Substitutions in a nanobody directed at a pyridoxamine 5'-phosphate oxidase domain protein

The target was a pyridoxamine 5'-phosphate oxidase N-terminal domain-containing protein from a Deltaproteobacteria bacterium: MVKLTQEMKDLVGRAEVAKVLATINPDGTPNVGPKMSTHVLDDGSLAYAEVTAKHHYENVKRDPRVAIAVVDWAGRAGFRFIGEAEIHESGELYDLEASRLPPEWKPRAAVRVKVSEVHSLSGPQAGERIL

The starting binder was a 124-residue nanobody: QVQLQESGGGLVQAGGSLRLSCAASEHLSSSTVLGWFRQAPGKEREFVAAIYWFSPEIYYADSVKGRFTISRDNAKRTQYLQMSSLKPEDTAVYYCAAFRLGTTITSGRSTAYWGQGTQVTVSS

No experiment stands behind the structures or binding outcomes described here; all are predictions. Residues are numbered sequentially along each chain, without an antibody numbering scheme.

The site consisted largely of loops. The binder's CDR2 lay against target P34, K35 and M36, with binder E57 forming a salt bridge to the lysine. Binder V33, F47, A50, Y52 and Y59 surrounded target W105. CDR3 covered target P102 and P103 and hydrogen-bonded to target R100, while CDR1 met target A15 and E16. Each candidate was made from, and compared with, the best design so far, called the baseline.

1. The F99R/L101H candidate's affinity was estimated to be lower than that of the starting baseline. Binder F99 and L101 had both rested on target P102, and the phenylalanine also on P103. The candidate could not be placed reliably, but polar replacements plausibly suited these nonpolar proline rings less well.

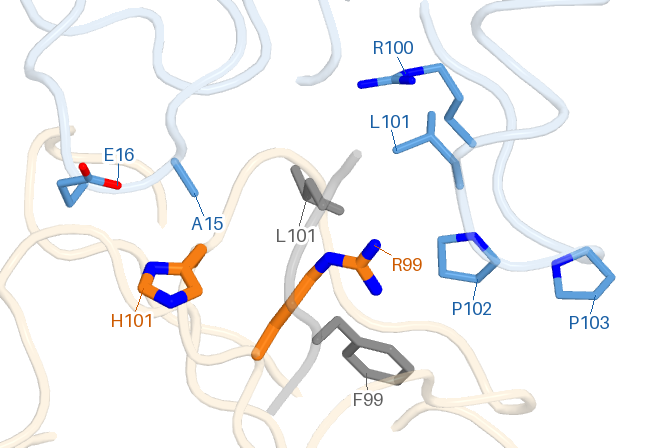
F99R/L101H is shown near target R100 to P103, with old side chains gray, new ones orange and target residues blue. Only one of the repeated predictions is pictured each time, with dashes for its possible hydrogen bonds; only those that persist from model to model count as bonds in the text.

2. The predicted effect of S55P on binding was a reduction. Binder S55 had only grazed target P34 and M36, and no dependable complex emerged with proline. With so little contact to lose, the cost may have come from proline's restriction of the CDR2 backbone.

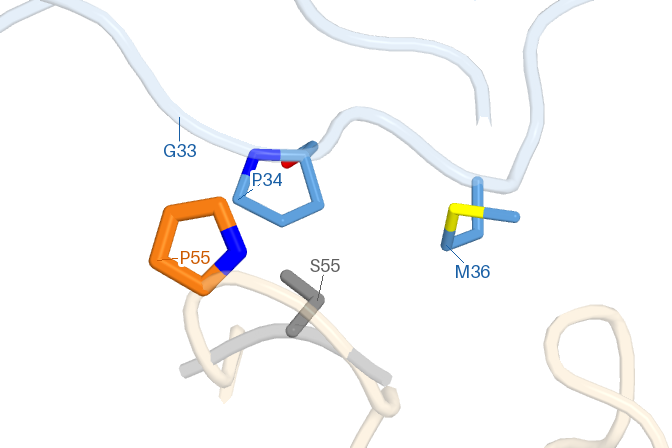
S55P is overlaid on the earlier pose beside target P34 and M36.

3. The binder was modified through Y52L/I105P, and its computed affinity fell. Binder Y52 had contacted target M36 and W105, and binder I105 had met target V40. The new arrangement was uncertain; either losing the aromatic ring or constraining CDR3 could have been responsible.

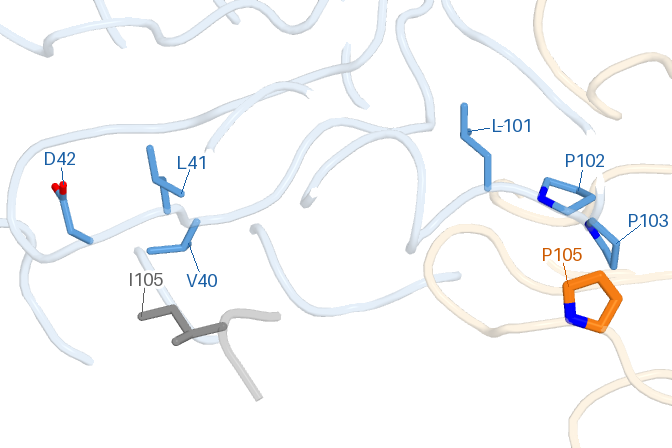
I105P is overlaid on the earlier pose near target V40 and L41.

4. For S55A/G102P, the direction of predicted binding was upward, and this candidate became the baseline. Binder A55 settled against target M36, a suitable partner for a methyl group. Binder P102 kept glycine's backbone hydrogen bond to target R100 and added packing against that residue. The binder also shifted: its S30 lost hydrogen bonds to target A15 and E16, its F37 and R45 reached target W105 and E104, respectively, and its E57 hydrogen-bonded to the backbone of target M36. Neither substitution could be credited alone.

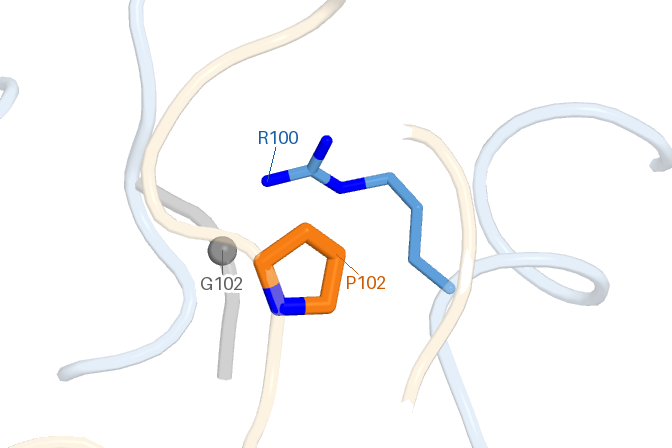
G102P is shown beside target R100.

5. What S30L/F54L did was to leave modelled affinity about unchanged, so the baseline stood. Binder L30 leaned on target E16, which serine had only brushed, and binder L54 reached target P34, whereas F54 had no stable partner in the baseline. These and other gains may have been offset by framework contacts lost at target E104 and W105.

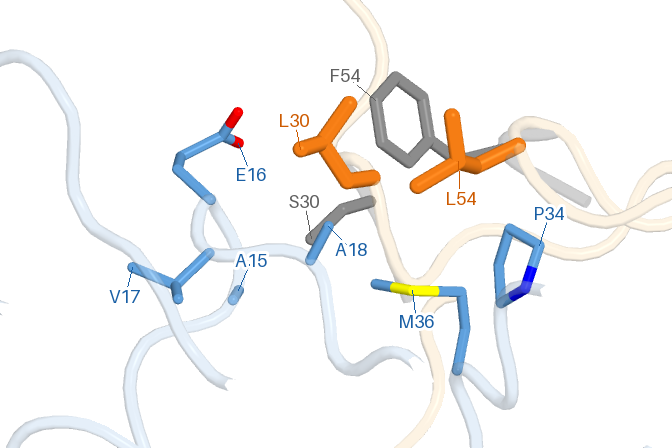
S30L/F54L is shown near target E16 and P34, with the old binder overlaid on the new pose.

6. The result for P102G/G108S was poorer predicted binding. Restoring glycine at binder position 102 preserved the hydrogen bond to target R100 but removed the packing, while binder S108 only skimmed target S99 and R100. Binder R45 also lost its salt bridge to target E104. This was consistent with a useful proline, although the second substitution prevented a clean test.

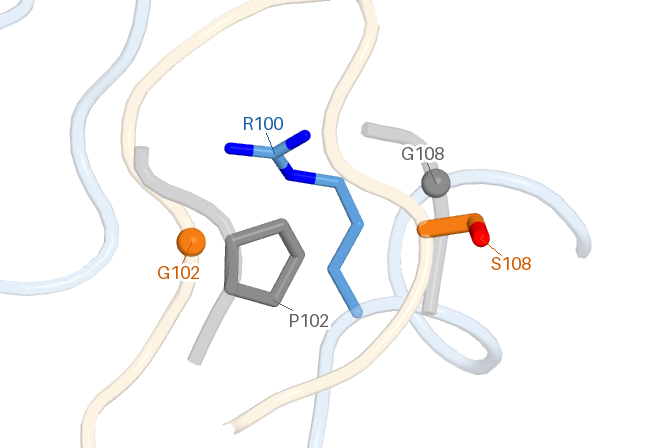
P102G/G108S is shown with target R100.

7. The E57M candidate's affinity was estimated to be far lower than the baseline's. Binder E57 had lain along target P34, K35 and M36 and hydrogen-bonded to the M36 backbone. Methionine, which gave no trustworthy placement, offers similar length without a carboxylate, suggesting that the polar end mattered.

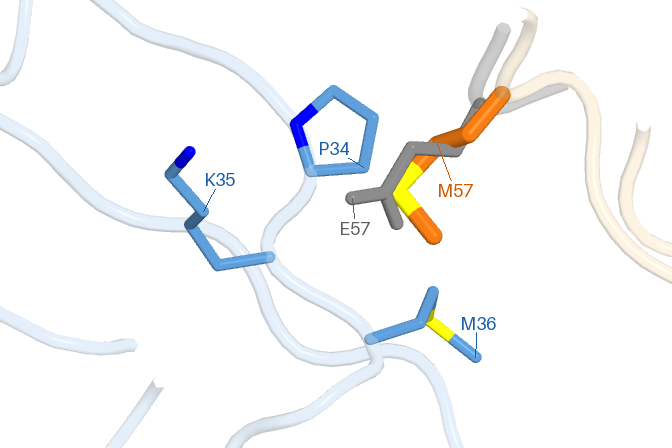
E57M is shown beside target P34, K35 and M36.

8. The computed effect of L101W, judged against the baseline, was neutral, and leucine was retained. Binder L101 had scarcely reached the target, whereas tryptophan spread across target S37, A49, R100, L101 and W105. The contacts did not explain why this broader packing brought no benefit.

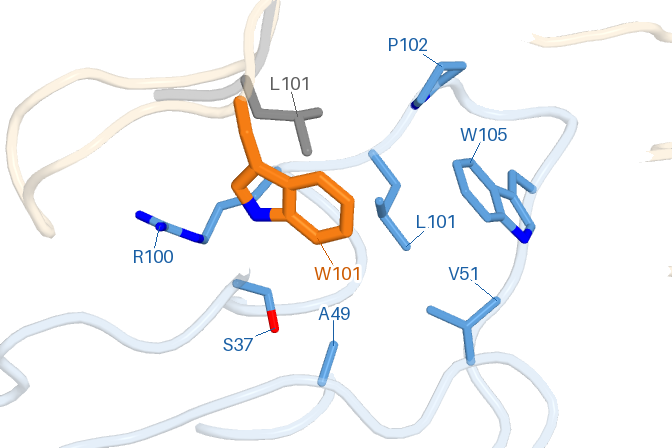
L101W is shown among target S37, A49, R100, L101 and W105.

9. With T103V/S110D, the binder's predicted affinity fell. Binder T103 had touched target A15; in a shifted pose, valine instead made a backbone hydrogen bond with target R100. Binder D110 lost serine's faint contact with the target's 99–102 stretch. Binder F37 also left target W105, and binder R45 left target E104, which may have outweighed the gains.

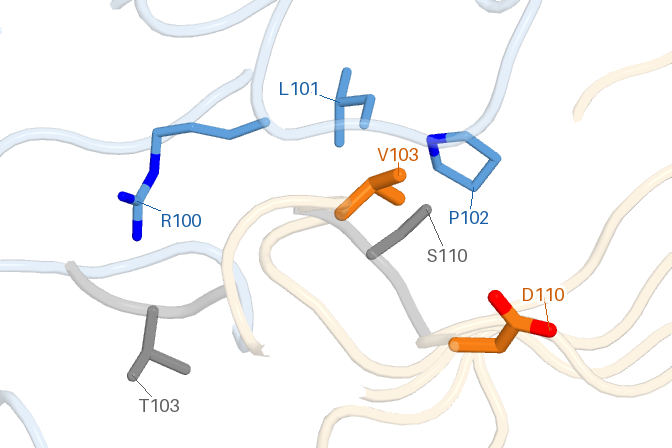
T103V/S110D is shown near target R100 to P102, with the old binder overlaid on the new pose.

10. For E57T, the direction of modelled binding was steeply downward. No convincing complex was obtained. Threonine can form hydrogen bonds, but it is short and uncharged, and probably could not reproduce glutamate's reach to the target M36 backbone or its attraction to target K35.

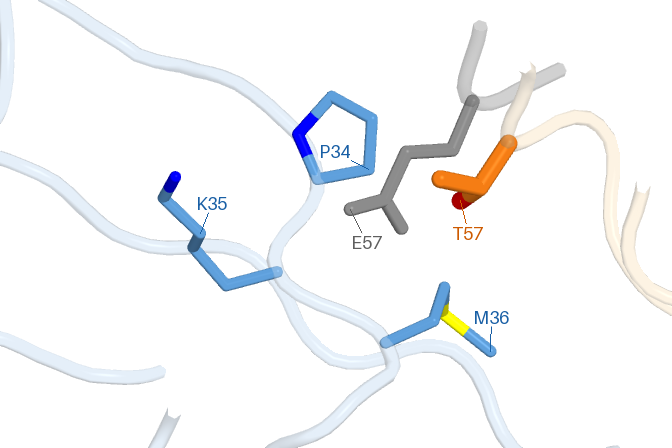
E57T is shown beside target P34, K35 and M36.

11. What A50V/E57L did was to lower predicted affinity greatly, leaving the binding geometry unresolved. Binder A50 had sat against target W105, where valine may have been too bulky. However, leucine could not make glutamate's side-chain hydrogen bond to target M36, and the earlier replacements of binder E57 suggested that losing this residue could suffice.

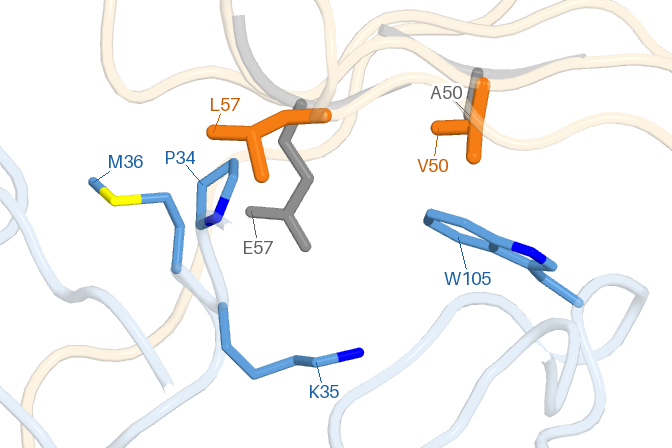
A50V/E57L is overlaid on the earlier pose near target K35, M36 and W105.

12. The result for F54A/P56G was poorer computed binding. Neither binder position had a lasting target contact before or after, but neighboring E57 lost its packing on target M36, despite regaining the salt bridge to target K35. An indirect effect, such as a looser CDR2 loop, was plausible.

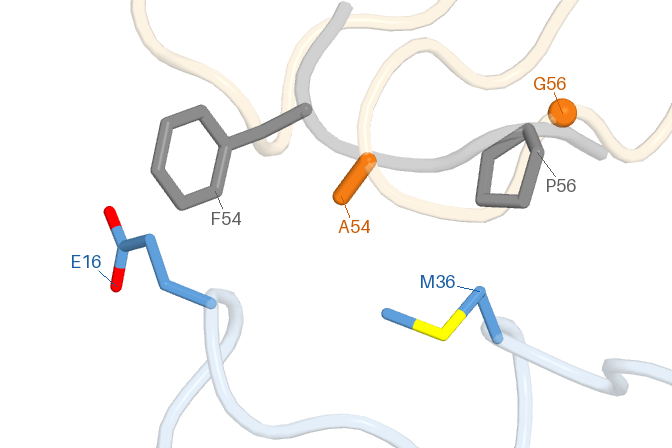
F54A/P56G is shown with target E16 and M36.

13. The G108F candidate's affinity was estimated to be below the baseline's. Binder G108 had no regular partner, and the candidate could not be positioned with confidence, so contacts offered no explanation. Since the candidate carrying serine here had also fared worse, CDR3 may have depended on glycine's small size or backbone freedom.

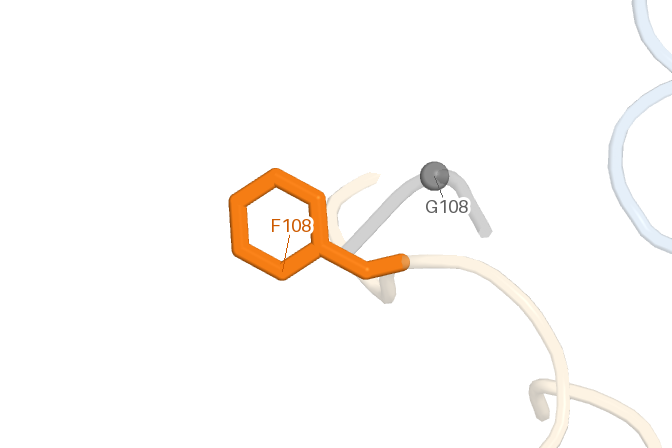
G108F is shown with no target residue close enough to draw.

14. The predicted effect of I105V was an improvement, and the substitution entered the baseline. Binder I105 had by now come to rest on target L96; valine kept that contact and added target L41. Binder F99 also gained packing on target L101, and binder S110 a backbone hydrogen bond with target S99. The shorter hydrophobic side chain apparently let CDR3 seat more closely.

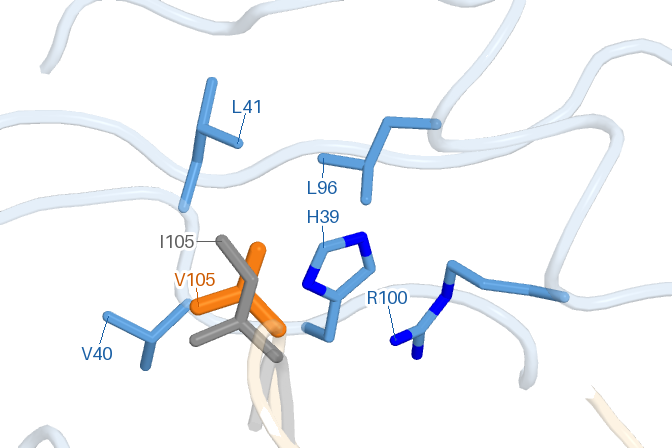
I105V is shown near target V40, L41 and L96.

15. The binder was modified through S29E/A112P, and its computed affinity rose, so both substitutions were kept. Binder P112 pressed against target P102, which alanine had hardly touched, although binder F99 lost its contact with target L101. Binder position 29 made no persistent contact in either form. Proline packing or loop stiffening was a reasonable explanation, but a contribution from the added charge could not be excluded.

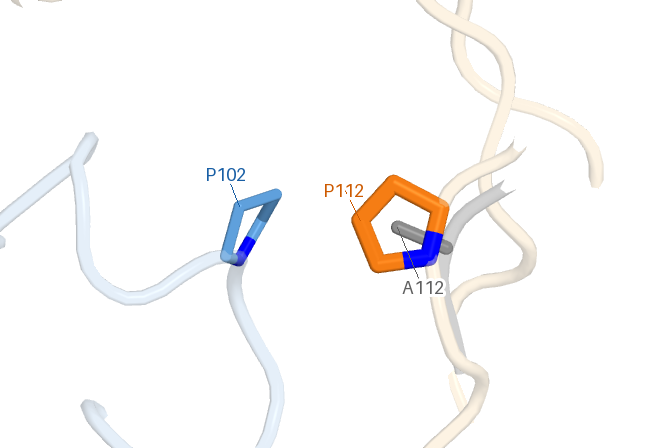
A112P is shown beside target P102.

16. For Y59R/T104V, the direction of predicted binding was sharply downward, and the baseline was retained. Binder Y59 had covered target V51, T52 and W105, and the backbone of binder T104 had hydrogen-bonded to target R100. No reliable structure resulted. Valine could in principle keep a backbone bond, so suspicion fell on the lost aromatic ring, although neither substitution was tested alone.

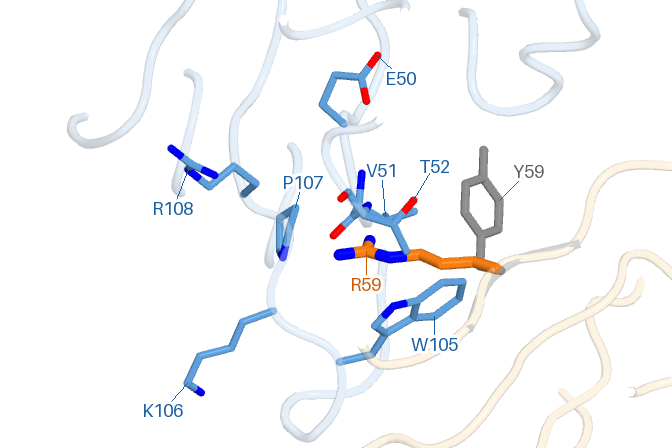
Y59R is overlaid on the earlier pose near target V51, T52 and W105.

The best design was candidate 15, carrying S29E/S55A/G102P/I105V/A112P. It was predicted to bind far better than the starting nanobody, with moderate confidence in its modelled interface. Its sequence was: QVQLQESGGGLVQAGGSLRLSCAASEHLESSTVLGWFRQAPGKEREFVAAIYWFAPEIYYADSVKGRFTISRDNAKRTQYLQMSSLKPEDTAVYYCAAFRLPTTVTSGRSTPYWGQGTQVTVSS

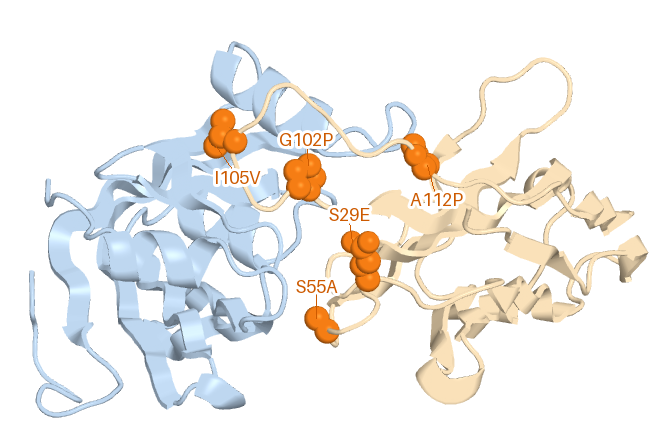
The final complex is shown with the target pale blue, the binder pale orange and side chains that differ from the start as orange spheres.

The predictions favored a binder that surrounded target W105 with aromatic F37, F47, Y59 and F99 and a small A50, and paired binder R45 with target E104. Along target P34 to M36, the clearest preference was for glutamate at binder position 57, accompanied by Y52 and a small A55. In CDR3, they favored compact, hydrophobic valine at 105 against target L96, backbone hydrogen bonds to target R100, and prolines at 102 and 112, though each proline arrived with a second substitution.

Above all, the predictions disfavored replacing binder E57. They also argued against proline at binder position 55, a side chain at 108 and, on the evidence of paired substitutions, removing the aromatic rings at 52, 59 or 99 or trimming 54 and 56 together. Extra contact alone, as with tryptophan at binder position 101, did not ensure better predicted binding.